# Fitting a minibinder to the strand edge of a dynein light chain

The binder covers the edge of a beta sheet on dynein light chain from Bursaphelenchus, along with a neighbouring helix and the loop that follows the edge strand.

Target sequence: MSAVAKKNSPKISLKFLDIDSEKAEFAQKVVAQFLDSLADSKFNTPALAKALKQAFDQRYGPAWHCAVGSSFGSSVAHEENHFIFFHVDNFAVLLFKSGNNA

Starting minibinder, 94 residues: SMELLEKGTIVLSEDSYIEYKVKVDREDNSILVQLKYSAVVNGKLREGEVDFLFSIEPAPEGLSEEEQEEYFQKRADKALDRAVAIILASLAQQ

Predicted starting complex, target first:
């Protein structure tokens, strides 16, 4: 009978914020809850993006957008209102609200 | 459920490209743009995969099926352009 080693908790590190700290903490909570729900499932970047977008739409009103992926910068996010850029392990997450597209 | 609207490759240079898939969820009014890039910047290979999930306004009531397809296709085109612009800007900063 073999024991299965416990998974390490993923590291979440904030890089850039253009929103209040309450929203930043909520985003981290949503990520943590999403990762806890994975059990043995593979990390799925579209599913994380959907979880974040839906949680933010529900709590703060529409319309939020989310990008999740490997190694990308946040330079274009400079021009968006209400954004968070952070890392989950080696993945980058950009969560932002559209300011002007009609 | 997601529906694939378009896929392809944008050639940036001899050794650099962006592969893309654009999907729509008509019930959730969202566009998923999946990008996979491989680019040589200052002699250094940069690779990555990014999923962009964009919200769109619900389609107006009363559109014909053709009008609904056009509505979503236009927004998908804009979403792709925006996602590509973000990646190009990210590559330029390195």
């Amino acid at each position: 009978m073999s024991a299965v080693a416990k998974k390490n908790s993923p590291k979440i590190s904030l890089k850039f914020l253009d929103i209040d700290s309450e929203k930043a903490e909520f985003a981290q909570k949503v990520v943590a809850q999403f990762l806890d729900s994975l059990a043995d499932s593979k990390f799925n970047t579209p599913a994380l993006a959907k979880a974040l977008k839906q949680a933010f739409d529900q709590r703060y009103g529409p319309a939020w957008h989310c990008a999740v992926g490997s190694s990308f910068g946040s330079s274009v996010a400079h021009e968006e209102n209400h954004f968070i850029f952070f890392h989950v392990d080696n993945f980058a997450v950009l969560l932002f609200k559209s300011g002007n597209n009609a | 459920s997601m529906e694939l609207l378009e896929k392809g490759t944008i050639v940036l240079s001899e050794d650099s490209y962006i592969e893309y898939k654009v999907k729509v969820d008509r019930e959730d009014n969202s566009i998923l743009v999946q990008l996979k890039y491989s680019a040589v910047v200052n002699g250094k290979l940069r690779e990555g995969e990014v999923d962009f999930l964009f919200s769109i306004e619900p389609a107006p009531e009363g559109l014909s099926e053709e009008e609904q397809e056009e509505y979503f296709q236009k927004r998908a085109d804009k979403a792709l352009d925006r996602a590509v612009a973000i990646i190009l800007a990210s590559l330029a900063q390195q």

The binder's fourth strand runs alongside the target, with E49, D51 and L53 making backbone hydrogen bonds to target S70, V68 and C66, respectively. Its third strand lies near the target helix carrying P46 and K53, while its own helix reaches target G73, S75, V76 and F96.

Each variant is built on the best design so far, called the parent. All structures and outcomes here come from computer prediction, and none has been measured in an assay.

## The paired strand and its neighbours

Provided D51->E is present, the binder's hold on the target is predicted to loosen. The parent's D51 hydrogen bonds to target T45 and rests against target P46. Glutamate keeps the charge but adds a methylene, which may overshoot that close fit, though the variant cannot be placed reliably enough to check.

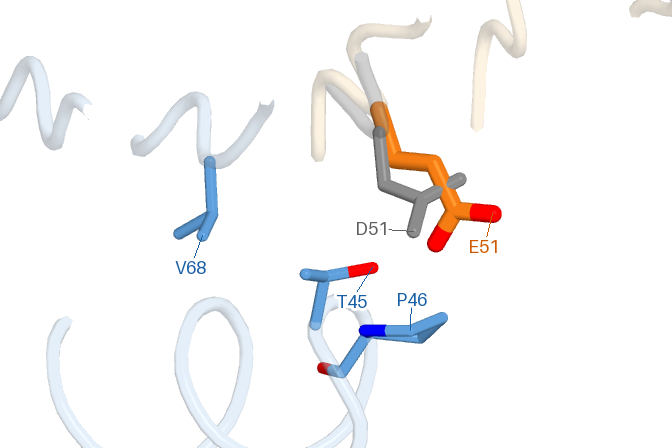
D51->E beside target T45, P46 and V68, with the old side chain gray, the new one orange and target residues blue. Each close-up shows one of several predicted models, with close polar atoms joined by dashes; the text follows the consensus of the predictions, so the two can differ.

As a variant of the parent, the combination of S30->M, D51->E, S55->P and R82->Q is a far weaker predicted binder, with no dependable binding position. Beyond repeating the unfavorable glutamate, it replaces S55, which hydrogen bonds to target K53, W64 and H65, with a proline ill suited to strands. Glutamine also cannot keep R82's salt bridge to target E80.

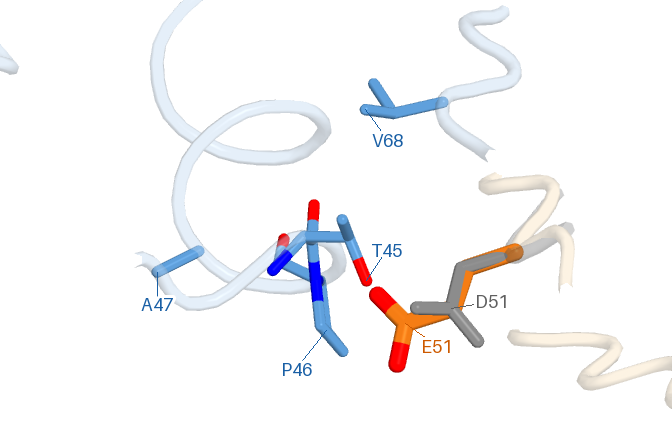
D51->E, with the variant laid onto the parent's pose, near target T45, P46, A47 and V68.

By the model's reckoning, the Q34->R and L53->A variant binds about as well as the parent, which is retained. Alanine loses leucine's contact with target K50 but still meets target A49 and K53 and pairs with target C66. R34 only grazes the target helix. The leucine seems dispensable here, although a new salt bridge from binder D28 to target K53 may compensate.

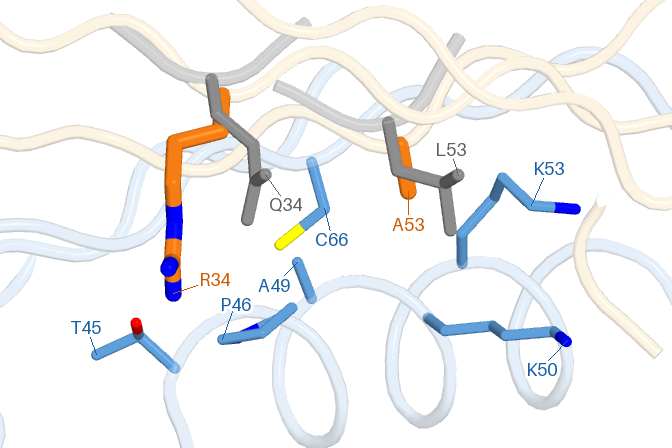
L53->A and Q34->R with target T45, P46, A49, K50, K53 and C66.

The L4->P, Y37->F and K74->E variant is predicted to bind more strongly, and becomes the parent. Without its hydroxyl, residue 37 trades a hydrogen bond to the backbone of target S71 for packing against that serine, and the backbone of binder E47 gains a bond to it. Positions 4 and 74 have no lasting target contact, so phenylalanine is the likeliest contributor, but its effect is not isolated.

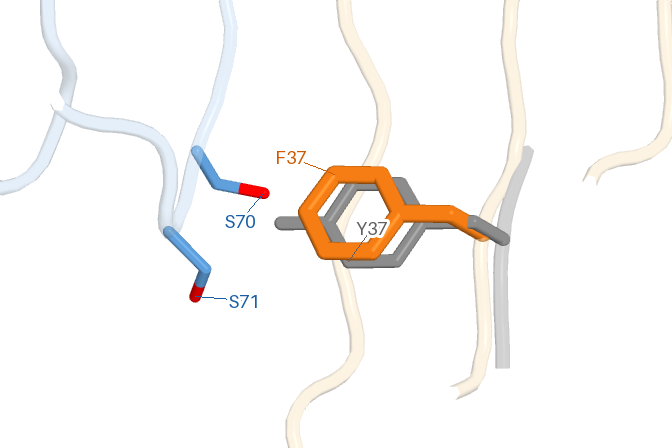
Y37->F next to target S70 and S71.

Judged against the parent, the S30->Q, R46->Y and F52->V variant has a far looser modelled hold, and its placement is uncertain. In the parent, F52 covers target A67, R46 bonds to the backbone of target S71, and S30 skims target K53. Valine may be too short to cover such a small alanine, though the other mutations could share the blame.

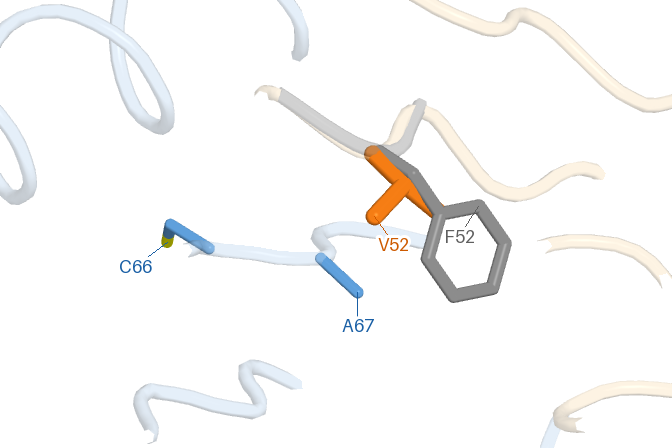
F52->V opposite target C66 and A67.

After S30->T, L32->N, E49->N and F54->H, predicted affinity is far lower and no convincing complex emerges. E49 ordinarily pairs with target S70, F54 lies against target H65, and L32 brushes target P46. Asparagine is a poor strand former, so these substitutions may unsettle the binder's sheet while stripping away hydrophobic surface.

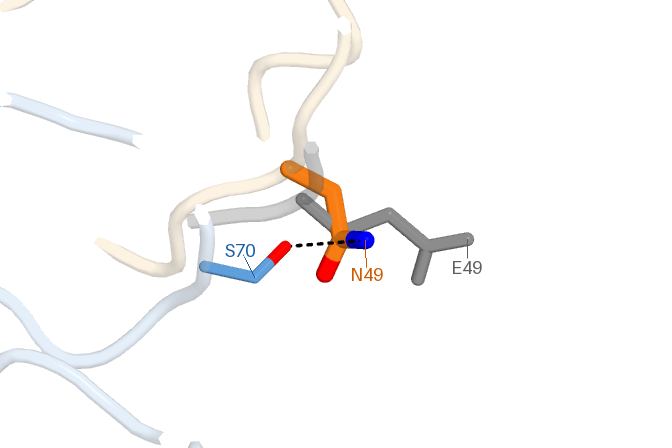
E49->N beside target S70.

## The flanks of the paired strand

Provided S30->T and Q34->N are present, the binder's hold is expected to tighten, and both are carried forward. T30 settles against target K53, which serine only skimmed, while N34 gives up a faint contact with target P46. Binder R82 also regains its salt bridge to target E80, absent in the parent. Threonine's extra methyl and preference for strands plausibly help, but neither mutation is tested alone.

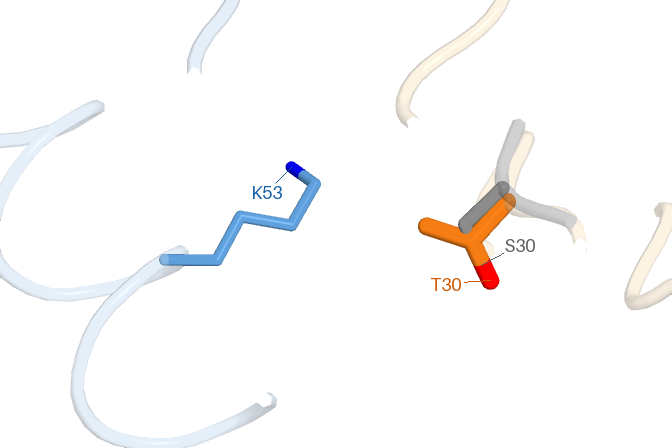
S30->T alongside target K53.

As a variant of the parent, R46->V with G48->A and Q93->N is a far weaker binder in the prediction, which leaves its position unresolved. R46 bonds to target S71 in the parent, and Q93 leans on target S75. G48 sits close to target S70 and S71, where an added methyl might crowd the loop or restrict the binder's backbone.

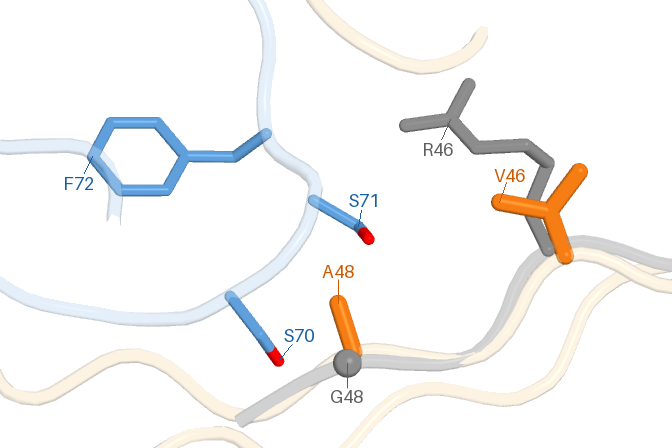
G48->A and R46->V near target S70, S71 and F72.

By the model's reckoning, the R46->I, E57->Q, Q68->K and E69->R variant is a stronger binder, and it takes over as parent. I46 only brushes target S71, so arginine's hydrogen bond there appears unnecessary. Q57, in a loop, just reaches target A102, and helix positions 68 and 69 make no regular target contact. The binder becomes more positive overall, but the contacts do not explain the gain.

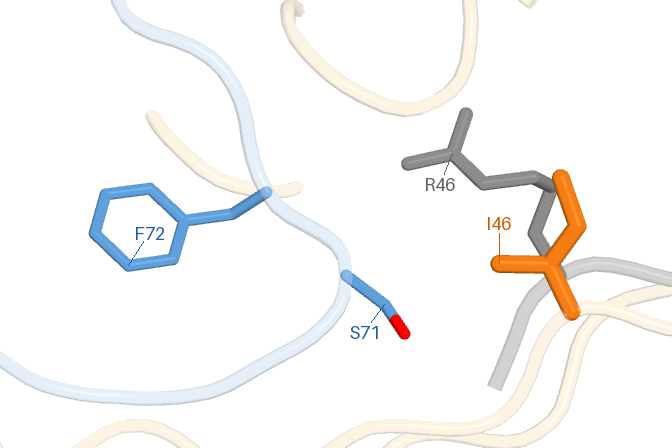
R46->I near target S71 and F72.

The T30->Q and I86->E variant is predicted to bind far more weakly than the parent. Q30 lies against target K53, but helix residue 86 exchanges packing on target V76 for a hydrogen bond to the backbone of target S75. Binder S55 also loses its bond to target W64. Putting a charge in a hydrophobic contact probably costs more than the new bond repays, though Q30 may contribute.

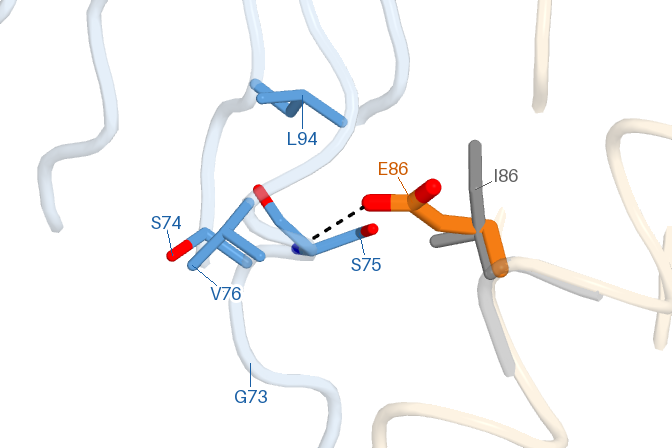
I86->E among target G73, S74, S75, V76 and L94.

Judged against the parent, the V22->A variant has a firmer computed hold, and the mutation is kept. Residue 22 sits on the binder's second strand and has no persistent target contact in either form. The smaller side chain might let the fold settle differently, but the contacts offer no explanation.

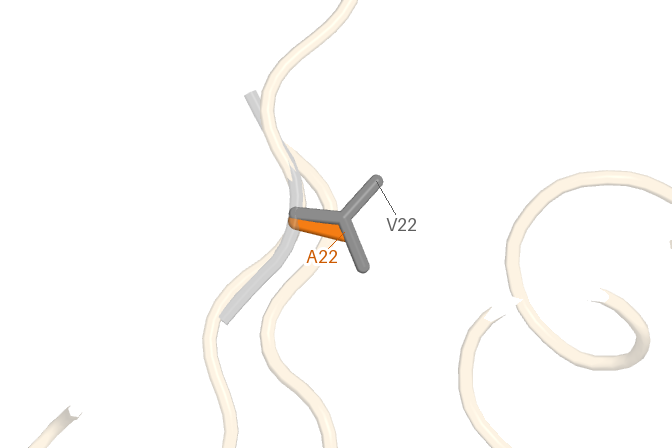
V22->A in the binder, with no target residue close enough to draw.

## Side chains across the sheet and helix

After D28->M, F37->P, F54->Y and Q57->R, the expected affinity is far lower, with no trustworthy docked structure. Methionine cannot keep the parent's salt bridge from D28 to target K50, and proline removes the ring beside target S71 while probably distorting its strand. Tyrosine adds a hydroxyl near target H65, and arginine a charge near target A102. Their effects cannot be separated.

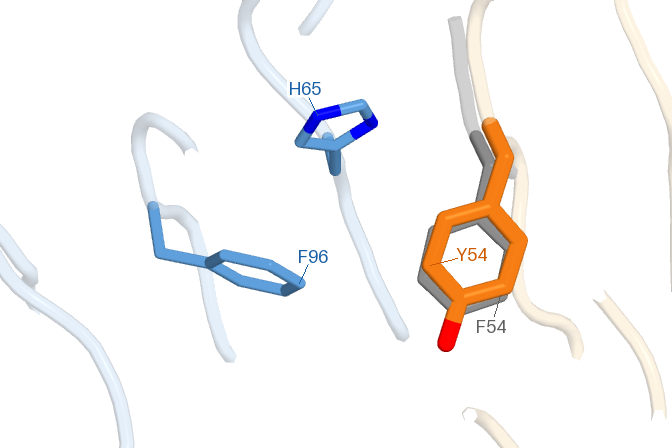
F54->Y with target H65 and F96.

Provided F37->L, F52->L, S55->F and R82->V are present, the modelled hold loosens greatly, and the binder finds no clear seat. Side chains shrink opposite target S71, A67 and F96. Meanwhile, a bulky ring replaces the small serine that bonds to target K53 and W64, plausibly crowding that end of the paired strand.

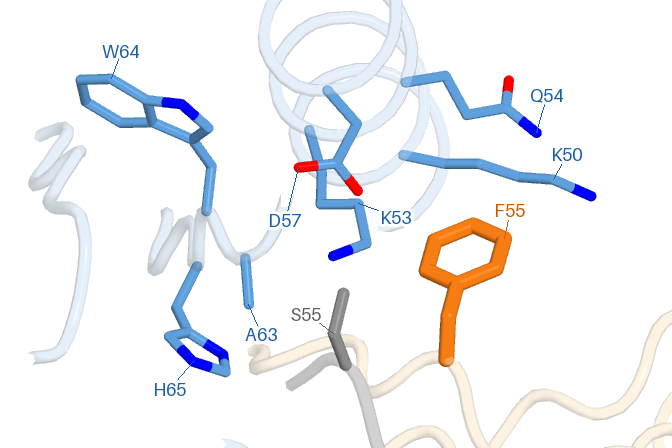
S55->F amid target residues including K53, A63, W64 and H65.

As a variant of the parent, L32->Y with A89->L is a far weaker predicted binder. Y32 still meets target P46, and L89 presses against target V76 where alanine only grazed target S75. However, binder D28 loses its salt bridge to target K50. The extra bulk may shift the binder enough to outweigh the added packing.

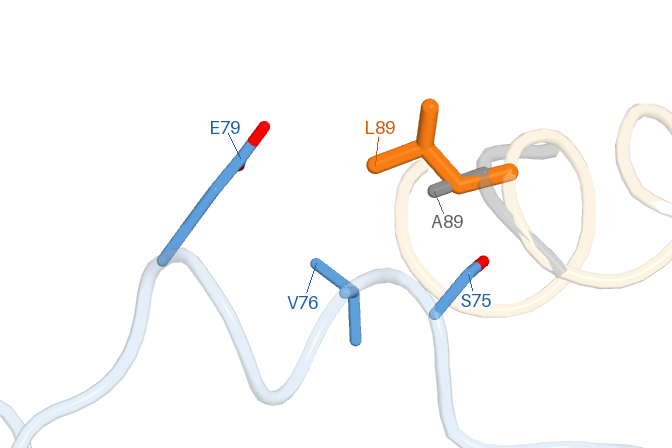
A89->L near target S75, V76 and E79.

By the model's reckoning, the L32->D, F52->I, L53->Y and F54->L variant binds far more weakly. The new residues at 52 to 54 keep their partners, but D32 leaves target P46, binder V50 loses target A67 and G69, and the D28 salt bridge disappears. Touching the same residues apparently does not guarantee the same fit, and aspartate is a poor match for a proline ring.

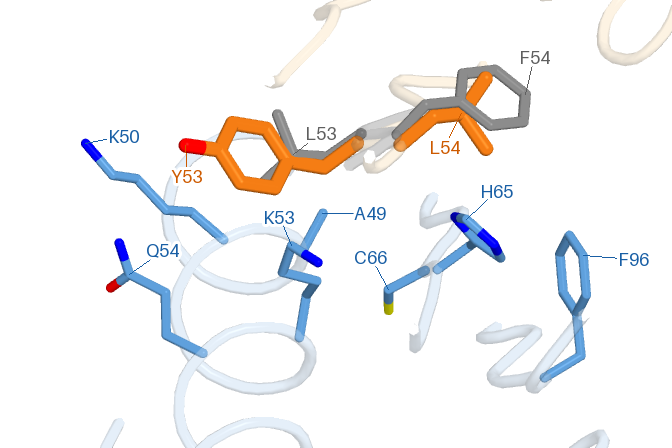
L53->Y and F54->L with target residues including A49, K50, K53, H65 and C66.

The D51->S, Q57->D and S90->L variant is a far weaker binder in the model, too uncertainly placed to read its contacts. Serine may fall short of D51's bond to target T45, and D57 brings negative charge near the target's last residue, A102. Leucine cannot reproduce the hydrogen bond from S90's hydroxyl to the backbone of target G73.

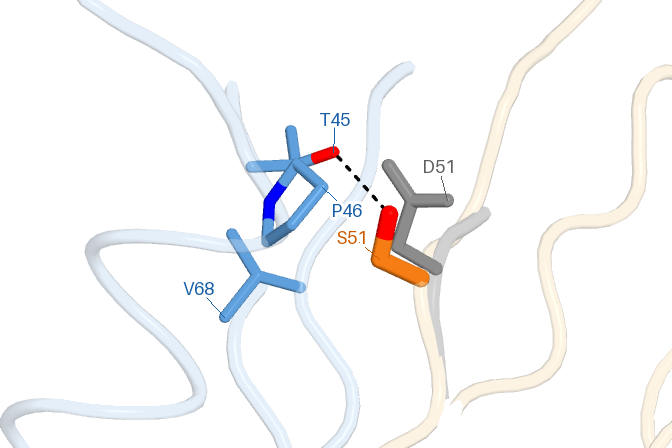
D51->S beside target T45, P46 and V68.

## Around the target's serine loop

Judged against the parent, the F37->Y, Q57->E and R69->E variant has a looser predicted hold. All three mutations restore starting residues. Y37 only skims target S70 and S71, binder E47 loses its backbone bond to target S71, and E57 leaves target A102. This mirrors the earlier gain with phenylalanine, again without isolating it. R82's salt bridge to target E80, missing in the parent, returns without rescuing the variant.

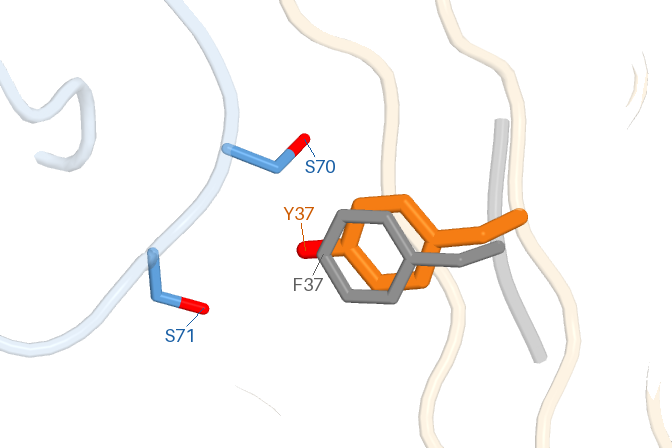
F37->Y next to target S70 and S71.

After G48->T, E49->N and R82->T, computed affinity is far lower. N49 preserves the backbone pairing with target S70. T48 now lies against target S71 while binder F37 and E47 lose their contacts with it, suggesting that threonine takes space its neighbours need. The short T82 also fails to reach target F96.

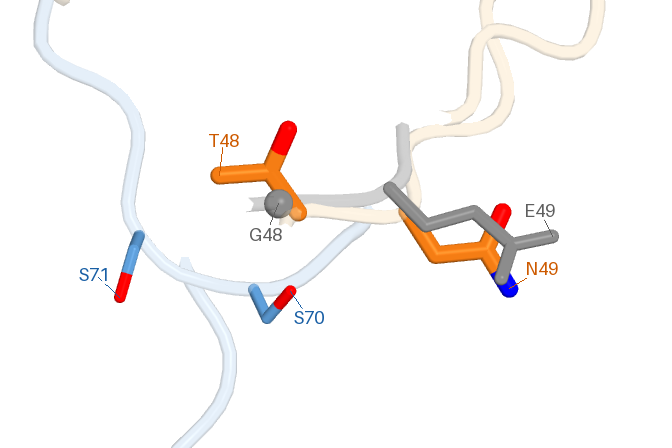
E49->N and G48->T beside target S70 and S71.

Provided V50->G, F54->L and A89->G are present, the hold is predicted to loosen sharply. V50 fits against target A67, G69 and F72, whereas glycine makes only glancing contacts, probably leaving a hollow. L54 still meets target H65, and G89 still skims target S75 but may weaken the binder's helix. The D28 salt bridge and S55's bond to target W64 are also lost.

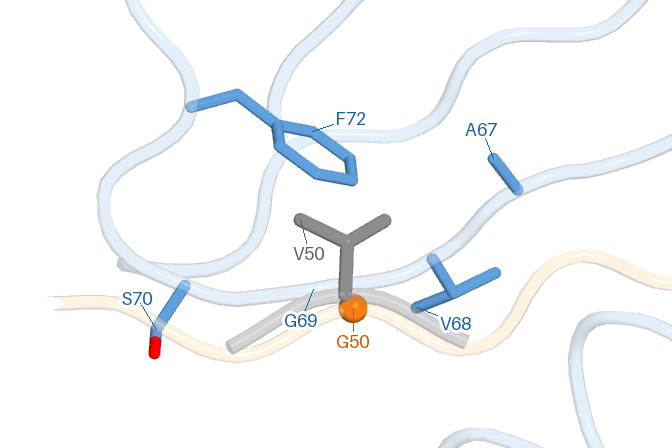
V50->G with target A67, V68, G69, S70 and F72.

## What this target wants

The best design is the V22->A variant, which inherits L4->P, S30->T, Q34->N, Y37->F, R46->I, E57->Q, Q68->K, E69->R and K74->E. It is predicted to bind far better than the starting design, with a confidently modelled interface.

Final sequence: SMEPLEKGTIVLSEDSYIEYKAKVDREDNTILVNLKFSAVVNGKLIEGEVDFLFSIQPAPEGLSEEEKREYFQERADKALDRAVAIILASLAQQ

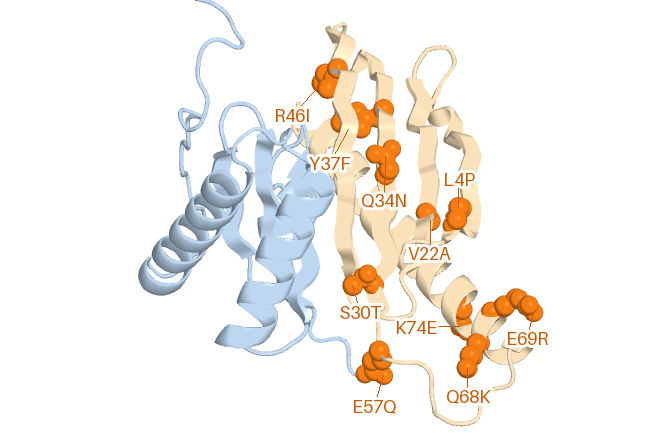
The whole final complex, with the target pale blue, the binder pale orange and side chains that differ from the start as orange spheres.

The predictions favor a binder strand, residues 49 to 55, that pairs with the target's exposed backbone. Along it, the clearest preference is aspartate over glutamate at 51. Evidence from combined mutations points to glycine at neighbouring 48, a hydrophobic valine at 50, phenylalanines at 52 and 54, and a small hydrogen-bonding serine at 55. Position 53 appears more forgiving.

On the flanks, the favored binder has phenylalanine at 37 against target S71, with acidic D28, compact T30 and hydrophobic L32 facing the target helix. Its own helix keeps a long arginine at 82, a nonpolar residue at 86, alanine at 89 and a small hydroxyl at 90. Alanine at 22 improves predicted binding from outside the interface.

The predictions argue against proline in the contacting stretches of strand, negative charge opposite target V76, smaller side chains at binder positions 50 and 52, and extra bulk at 48, 55, 89 or 90. Most of these warnings come from mutations made together, so each is a working hypothesis.